# Side-chain swaps in a nanobody against an S-protein homolog

The target is an S-protein homolog from Liquidambar formosana.

Target sequence: MGPWHGYVLFFLLALSLTQSSVTASIFRKKHHVFIENGLDNYTLQAHCKSKDDDLGLHAIPPKGLFQWHFYGNFWLTTLFFCNTWWHSGQRVFDVYDMRNRELCNYCNYADCHWRAANDGVYLYNYENSSYMKMYEWVK

Starting nanobody, numbered sequentially like the target: EVQLVESGGGLVQAGESLRLSCAASGSTSGIYVAGWYRQPPGKQREGVAAIVNERLINYAESVKGRFAISKANAKNTVYLQMNSLRPEDTAVYYCKVLVGTPYYWGQGTQVTVSS

In silico complex, binder last:
Amino acid sequence: MGPWHGYVLFFLLALSLTQSSVTASIFRKKHHVFIENGLDNYTLQAHCKSKDDDLGLHAIPPKGLFQWHFYGNFWLTTLFFCNTWWHSGQRVFDVYDMRNRELCNYCNYADCHWRAANDGVYLYNYENSSYMKMYEWVK
Amino acid sequence: EVQLVESGGGLVQAGESLRLSCAASGSTSGIYVAGWYRQPPGKQREGVAAIVNERLINYAESVKGRFAISKANAKNTVYLQMNSLRPEDTAVYYCKVLVGTPYYWGQGTQVTVSS
């Protein structure tokens, strides 16, 4: 009587732990996002987040770089956006979106490298090795 | 109008293989995002595999090394090759695809693996 009741409880606890392990995803391609401050002697403020992660506020000095890496969620739908601002402008935009074919193509399904400039926000296009203006600042 | 046709399910013995197919018809766009999820008896739905434009692939840990997701763009079809099947792989398997703007969902196909 006692040993069998203990086995059932232990089995349920073990099953719960194995179910958690089975549902956990560890399969991950590593991705990077880079936010480069190319402004002429101004600090760039950036607050970046996804559904699950808030990266906090970062003050990026002139010629500075803020970067992070992440692994895609199971369904490969991870999205990060940033609110960026400085003395003369502001822009909120998606810096990585796995569901956005065009953005992923520019980033070669790997890394997105953004550069803030006085006249707008640029993305490095790995296909032609050049920066493209993606956004104007909202002033 | 996009229609999905799922096939390949059935009853097999442990250790055997099955290939599930999910064919999309009626679309002018190719499959960009696709995946398989499953619902085991009495359990919640869980992701099995996902693929984005043949460039990014993800698997559940429980199926890694045994299952392979792929797509054939010429046939507008997504596959799930399931090798070394185990009784715990018994579930209704569903495909999910992004073709153009909306996602489309399969109706499910039963896979049963006996000891």

All structures and binding outcomes here are computed rather than measured, and may be mistaken.

## 1. R55H and L56Q

With R55H and L56Q in the binder's CDR2, computed binding goes down. Originally, R55 hydrogen-bonds to target N108, while L56 lies against target K29, H31, L76 and Y109. The variant has no reliable bound arrangement to show which swap matters. The starting design remains the current lead.

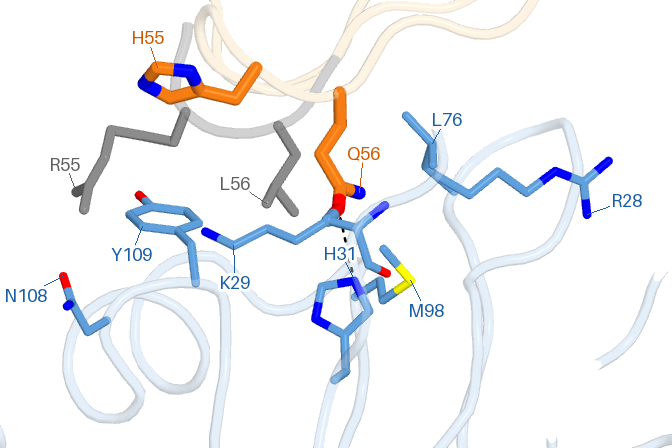
R55H and L56Q near target H31, L76, N108 and Y109, with old side chains gray, new ones orange and target residues blue. Each close-up shows one of several predicted models, with close polar atoms joined by dashes; a bond that most other predictions lack is treated as absent in the text.

## 2. G30D

G30D, in CDR1, is predicted to be helpful. Glycine only grazes target R101, whereas aspartate forms a salt bridge with it, and this pairing of opposite charges probably explains the gain. The variant becomes the current lead.

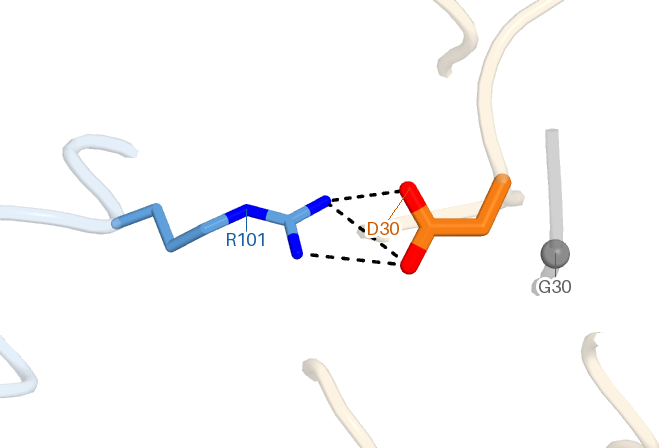
G30D beside target R101.

## 3. D30S and Y103F

The variant with D30S and the CDR3 swap Y103F scores below the current lead. Serine replaces the salt bridge to target R101 with a hydrogen bond. Phenylalanine sits more closely against target T77 and R99 than tyrosine does, but binder Y59 loses target F27. The new packing may be too little to offset these losses.

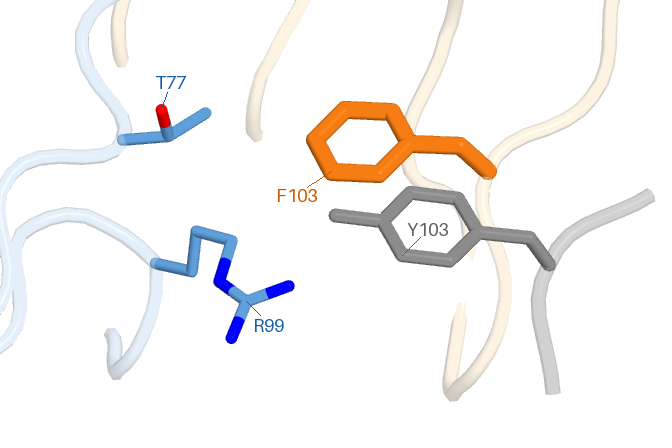
Y103F beside target T77 and R99.

## 4. Y32N and R55S

The predicted effect of Y32N in CDR1 with R55S is strongly negative. In the current lead, Y32 rests on target R99 and R101 and hydrogen-bonds to target Y109, while R55 bonds to target N108. The shorter replacements may fail to reach these partners, although the variant's placement is too uncertain to tell.

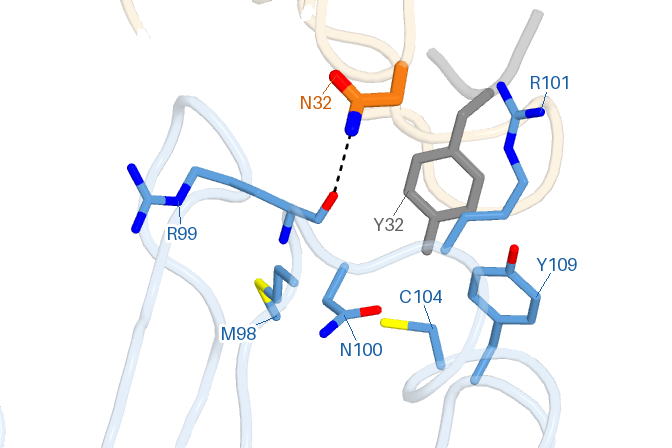
Y32N among target R99, R101 and Y109.

## 5. L56V

L56V alone is predicted to be harmful. Valine keeps target Y109 but trades target K29 and H31 for L76 and M98. Elsewhere, binder Y32 and N58 gain hydrogen bonds to the target backbone, and binder Y59 loses target F27. Leucine's longer reach may matter, but these mixed changes do not clearly explain the decline.

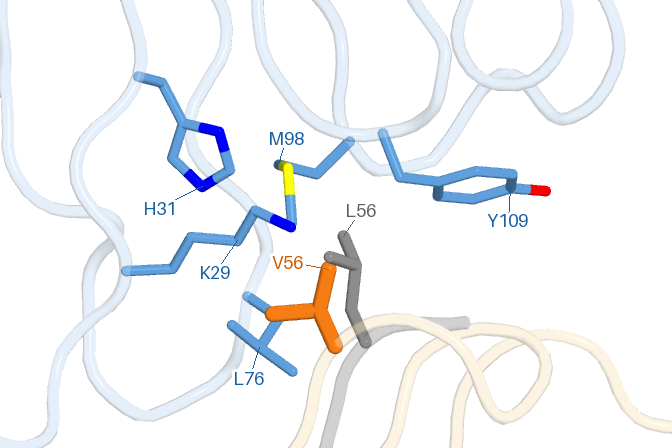
L56V among target K29, H31, L76, M98 and Y109.

## 6. R55F and L56F

Computed binding falls sharply with R55F and L56F. Phenylalanine cannot reproduce arginine's side-chain hydrogen bonds to target N108, and a rigid ring may fit poorly where leucine meets target K29 and H31. No dependable complex emerges to confirm either explanation.

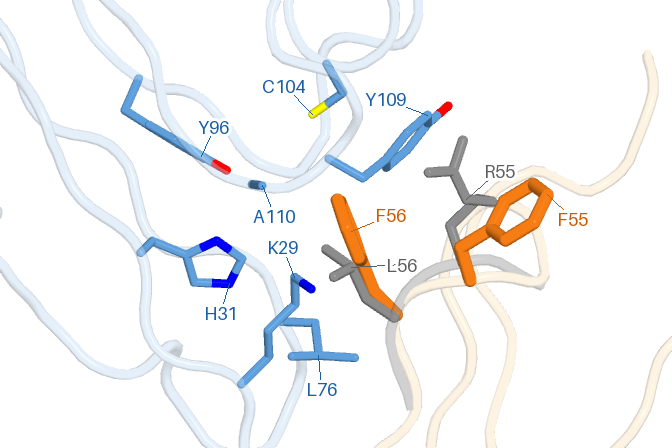
R55F and L56F overlaid on the earlier design's pose, near target K29, H31 and Y109.

## 7. Y32W and V52L

Y32W with the CDR2 swap V52L scores above the current lead. Tryptophan gives up tyrosine's hydrogen bond to target Y109, bonds to the backbone of target M98, and spreads across target R99, R101, C104 and Y109. Leucine retains valine's contact with target L76 and adds M98 and Y109.

Among other shifts, binder N58 gains a bond to the backbone of target N73, and binder D30 exchanges its salt bridge with target R101 for a backbone hydrogen bond. The larger hydrophobic side chains plausibly fill this surface better, though their contributions cannot be separated. Both join G30D in the current lead.

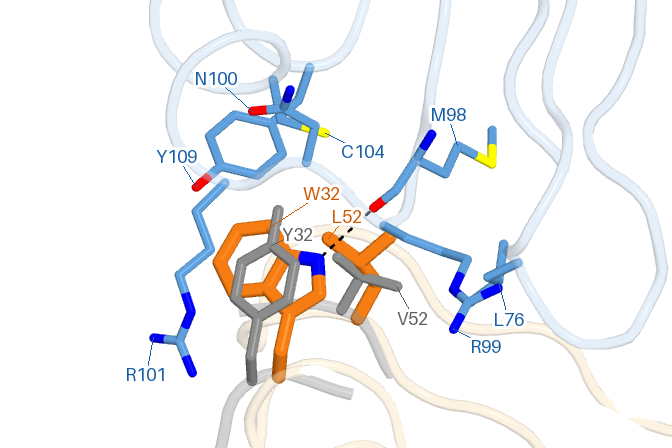
Y32W and V52L among target L76, M98, R99, R101, C104 and Y109.

## 8. D30W and A50I

D30W and the CDR2 swap A50I make the nanobody much less likely to bind, by the model. Before the swaps, D30 has a backbone hydrogen bond with target R101, and A50 nestles against target F74, W75 and L76. Branched isoleucine could crowd that patch, but the variant cannot be placed reliably, and tryptophan could also be responsible.

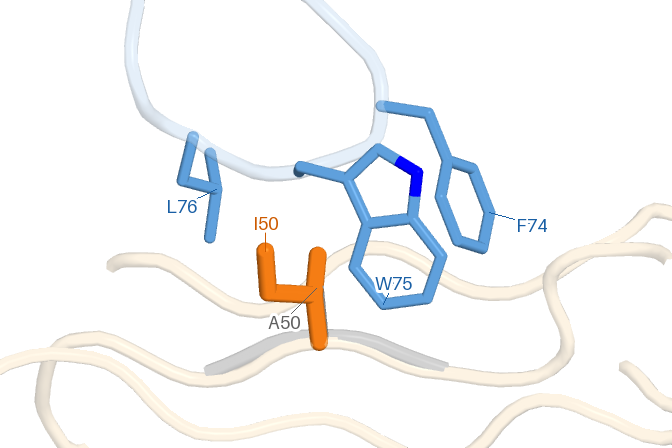
A50I overlaid on the earlier design's pose, beside target F74, W75 and L76.

## 9. G35F and L56Y

Together, G35F in CDR1 and L56Y are predicted to be very harmful. G35 just brushes target W75 in the current lead, and L56 contacts target K29, H31 and L76. The new rings may need more room than is available, though the bound geometry is unresolved.

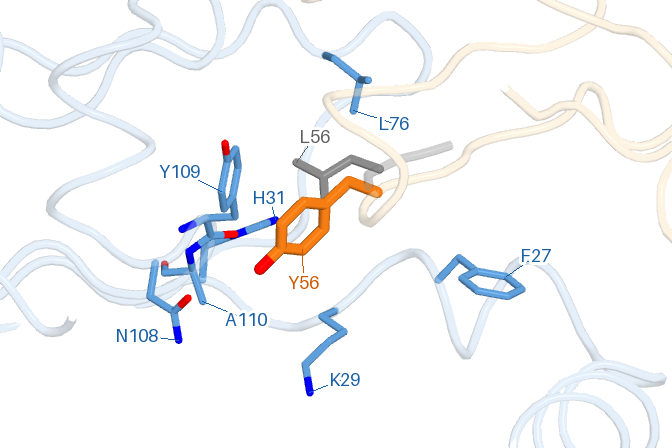
L56Y near target K29, H31, L76 and Y109.

## 10. I51F and Y103R

I51F in CDR2 with Y103R scores far below the current lead. Binder position 51 only skims target L76 either way. Arginine loses tyrosine's faint contact with target T77 and R99, perhaps repelled by the latter's positive charge. Binder D30 also loses its bond to target R101, and binder A50 parts from target L76.

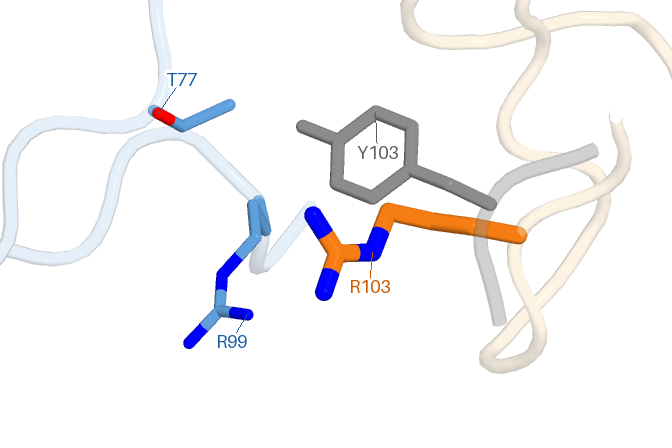
Y103R with target T77 and R99.

## 11. W32L and T101D

Computed binding drops steeply with W32L and the CDR3 swap T101D. Leucine lacks both the broad ring that covers target R99, R101, C104 and Y109 and a side-chain donor for the backbone of target M98. Replacing binder T101 might also disturb its backbone hydrogen bond with target R99. Without a trustworthy complex, the cause stays open.

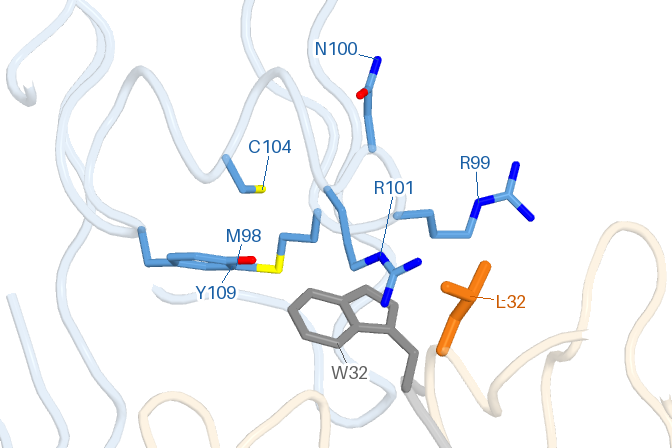
W32L among target M98, R99, R101, C104 and Y109.

## 12. V33Y

The single CDR1 swap V33Y has a large negative predicted effect. Valine makes only glancing contact with target W75, L76 and T77, and with tyrosine the model finds no convincing way to seat the binder. The space here is probably too tight for a long aromatic side chain.

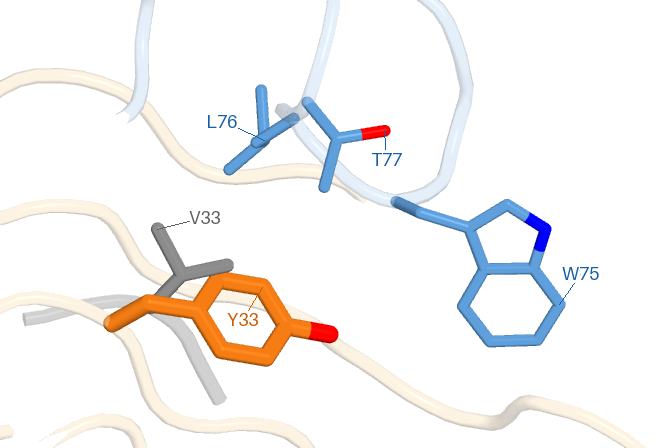
V33Y beside target W75, L76 and T77.

## 13. R55I and N58T

With R55I and N58T, both in CDR2, the model rates binding as far less likely. Isoleucine preserves arginine's packing against target Y109. Threonine keeps asparagine's hydrogen bond to the backbone of target F74 but loses the one to N73, and binder A50 separates from target F74 and W75. A looser hold on this target loop may account for the drop.

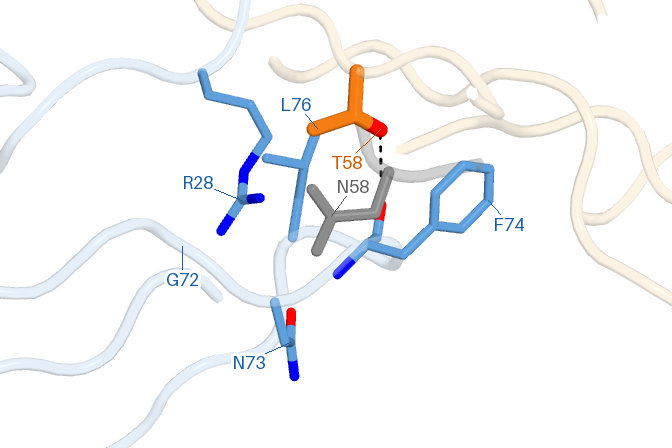
N58T near target N73, F74 and L76.

## 14. D30E and L56R

D30E combined with L56R is predicted to be highly harmful. Glutamate lengthens the side chain beside target R101, while arginine puts a positive charge where leucine meets target K29, H31 and L76. Repulsion from that lysine is plausible, but the new contacts cannot be established.

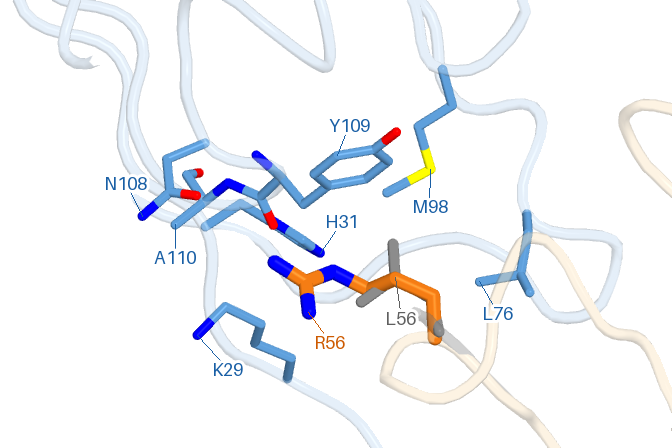
L56R overlaid on the earlier design's pose, near target K29, H31 and L76.

## 15. I57F and L98V

I57F in CDR2 and L98V in CDR3 are predicted to be harmless, leaving computed binding about level. Binder position 57 hardly meets target L76 before or after. Valine loosens leucine's contact with target R99, and binder A50 loses target F74, apparently at little cost. Neither swap is carried forward.

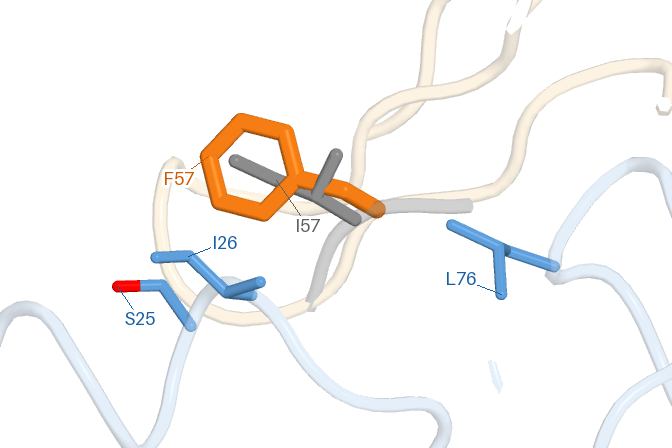
I57F with target S25, I26 and L76.

## 16. V33I and Y103D

Computed binding goes up with V33I and Y103D. Both original residues make only marginal target contact, whereas isoleucine leans on target R99 and aspartate forms a salt bridge with it. Binder L98 shifts from target R99 to W75, and binder T101 loses its backbone bond with target R99. Packing and charge pairing around this arginine likely outweigh that loss, although neither swap is tested alone. Both are kept.

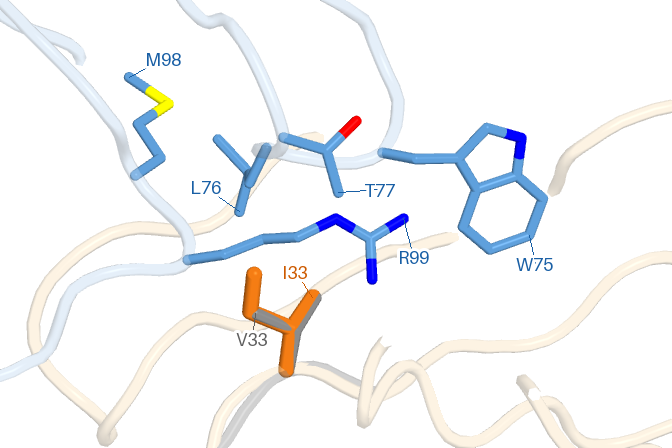
V33I near target W75, L76 and R99, with the old binder overlaid on the new pose.

## What the predictions favor

The best design carries G30D, Y32W, V33I, V52L and Y103D, and its predicted binding is far above that of the start.

Final sequence: EVQLVESGGGLVQAGESLRLSCAASGSTSDIWIAGWYRQPPGKQREGVAAILNERLINYAESVKGRFAISKANAKNTVYLQMNSLRPEDTAVYYCKVLVGTPDYWGQGTQVTVSS

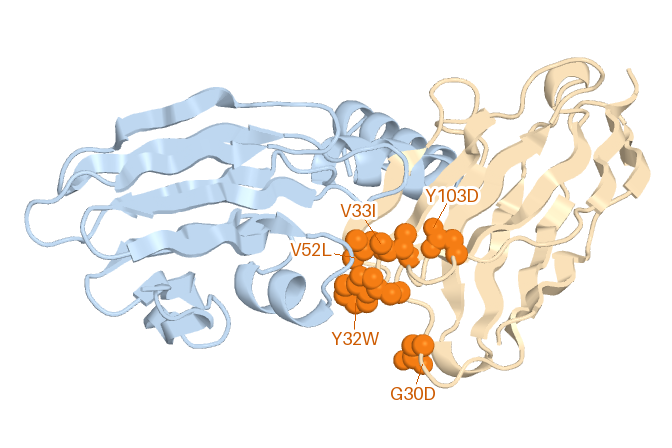
The whole final complex, with the target pale blue, the binder pale orange and side chains that differ from the start as orange spheres.

The predictions favor a hydrophobic center with aspartates near the target's arginines. Binder W32 and L52 cover the surface around target M98 and Y109, while binder I33 and D103 engage target R99. Aspartate at binder position 30, beside target R101, is the only gain isolated by a single swap, although its salt bridge later gives way to a backbone bond.

The target loop from N73 to L76 appears to suit a small alanine at binder position 50, leucine at 56 and a hydrogen-bonding asparagine at 58, with binder Y37, K96 and L98 against target W75. The binder's polar N53 and R55 supply hydrogen bonds to target Y109 and N108, respectively.

The model disfavors tyrosine at binder position 33 and valine at 56, and every other variant replacing L56 also fares worse. Paired swaps argue, less directly, against shrinking binder position 32, enlarging 35 or 50, replacing R55, or placing a positive charge near target R99.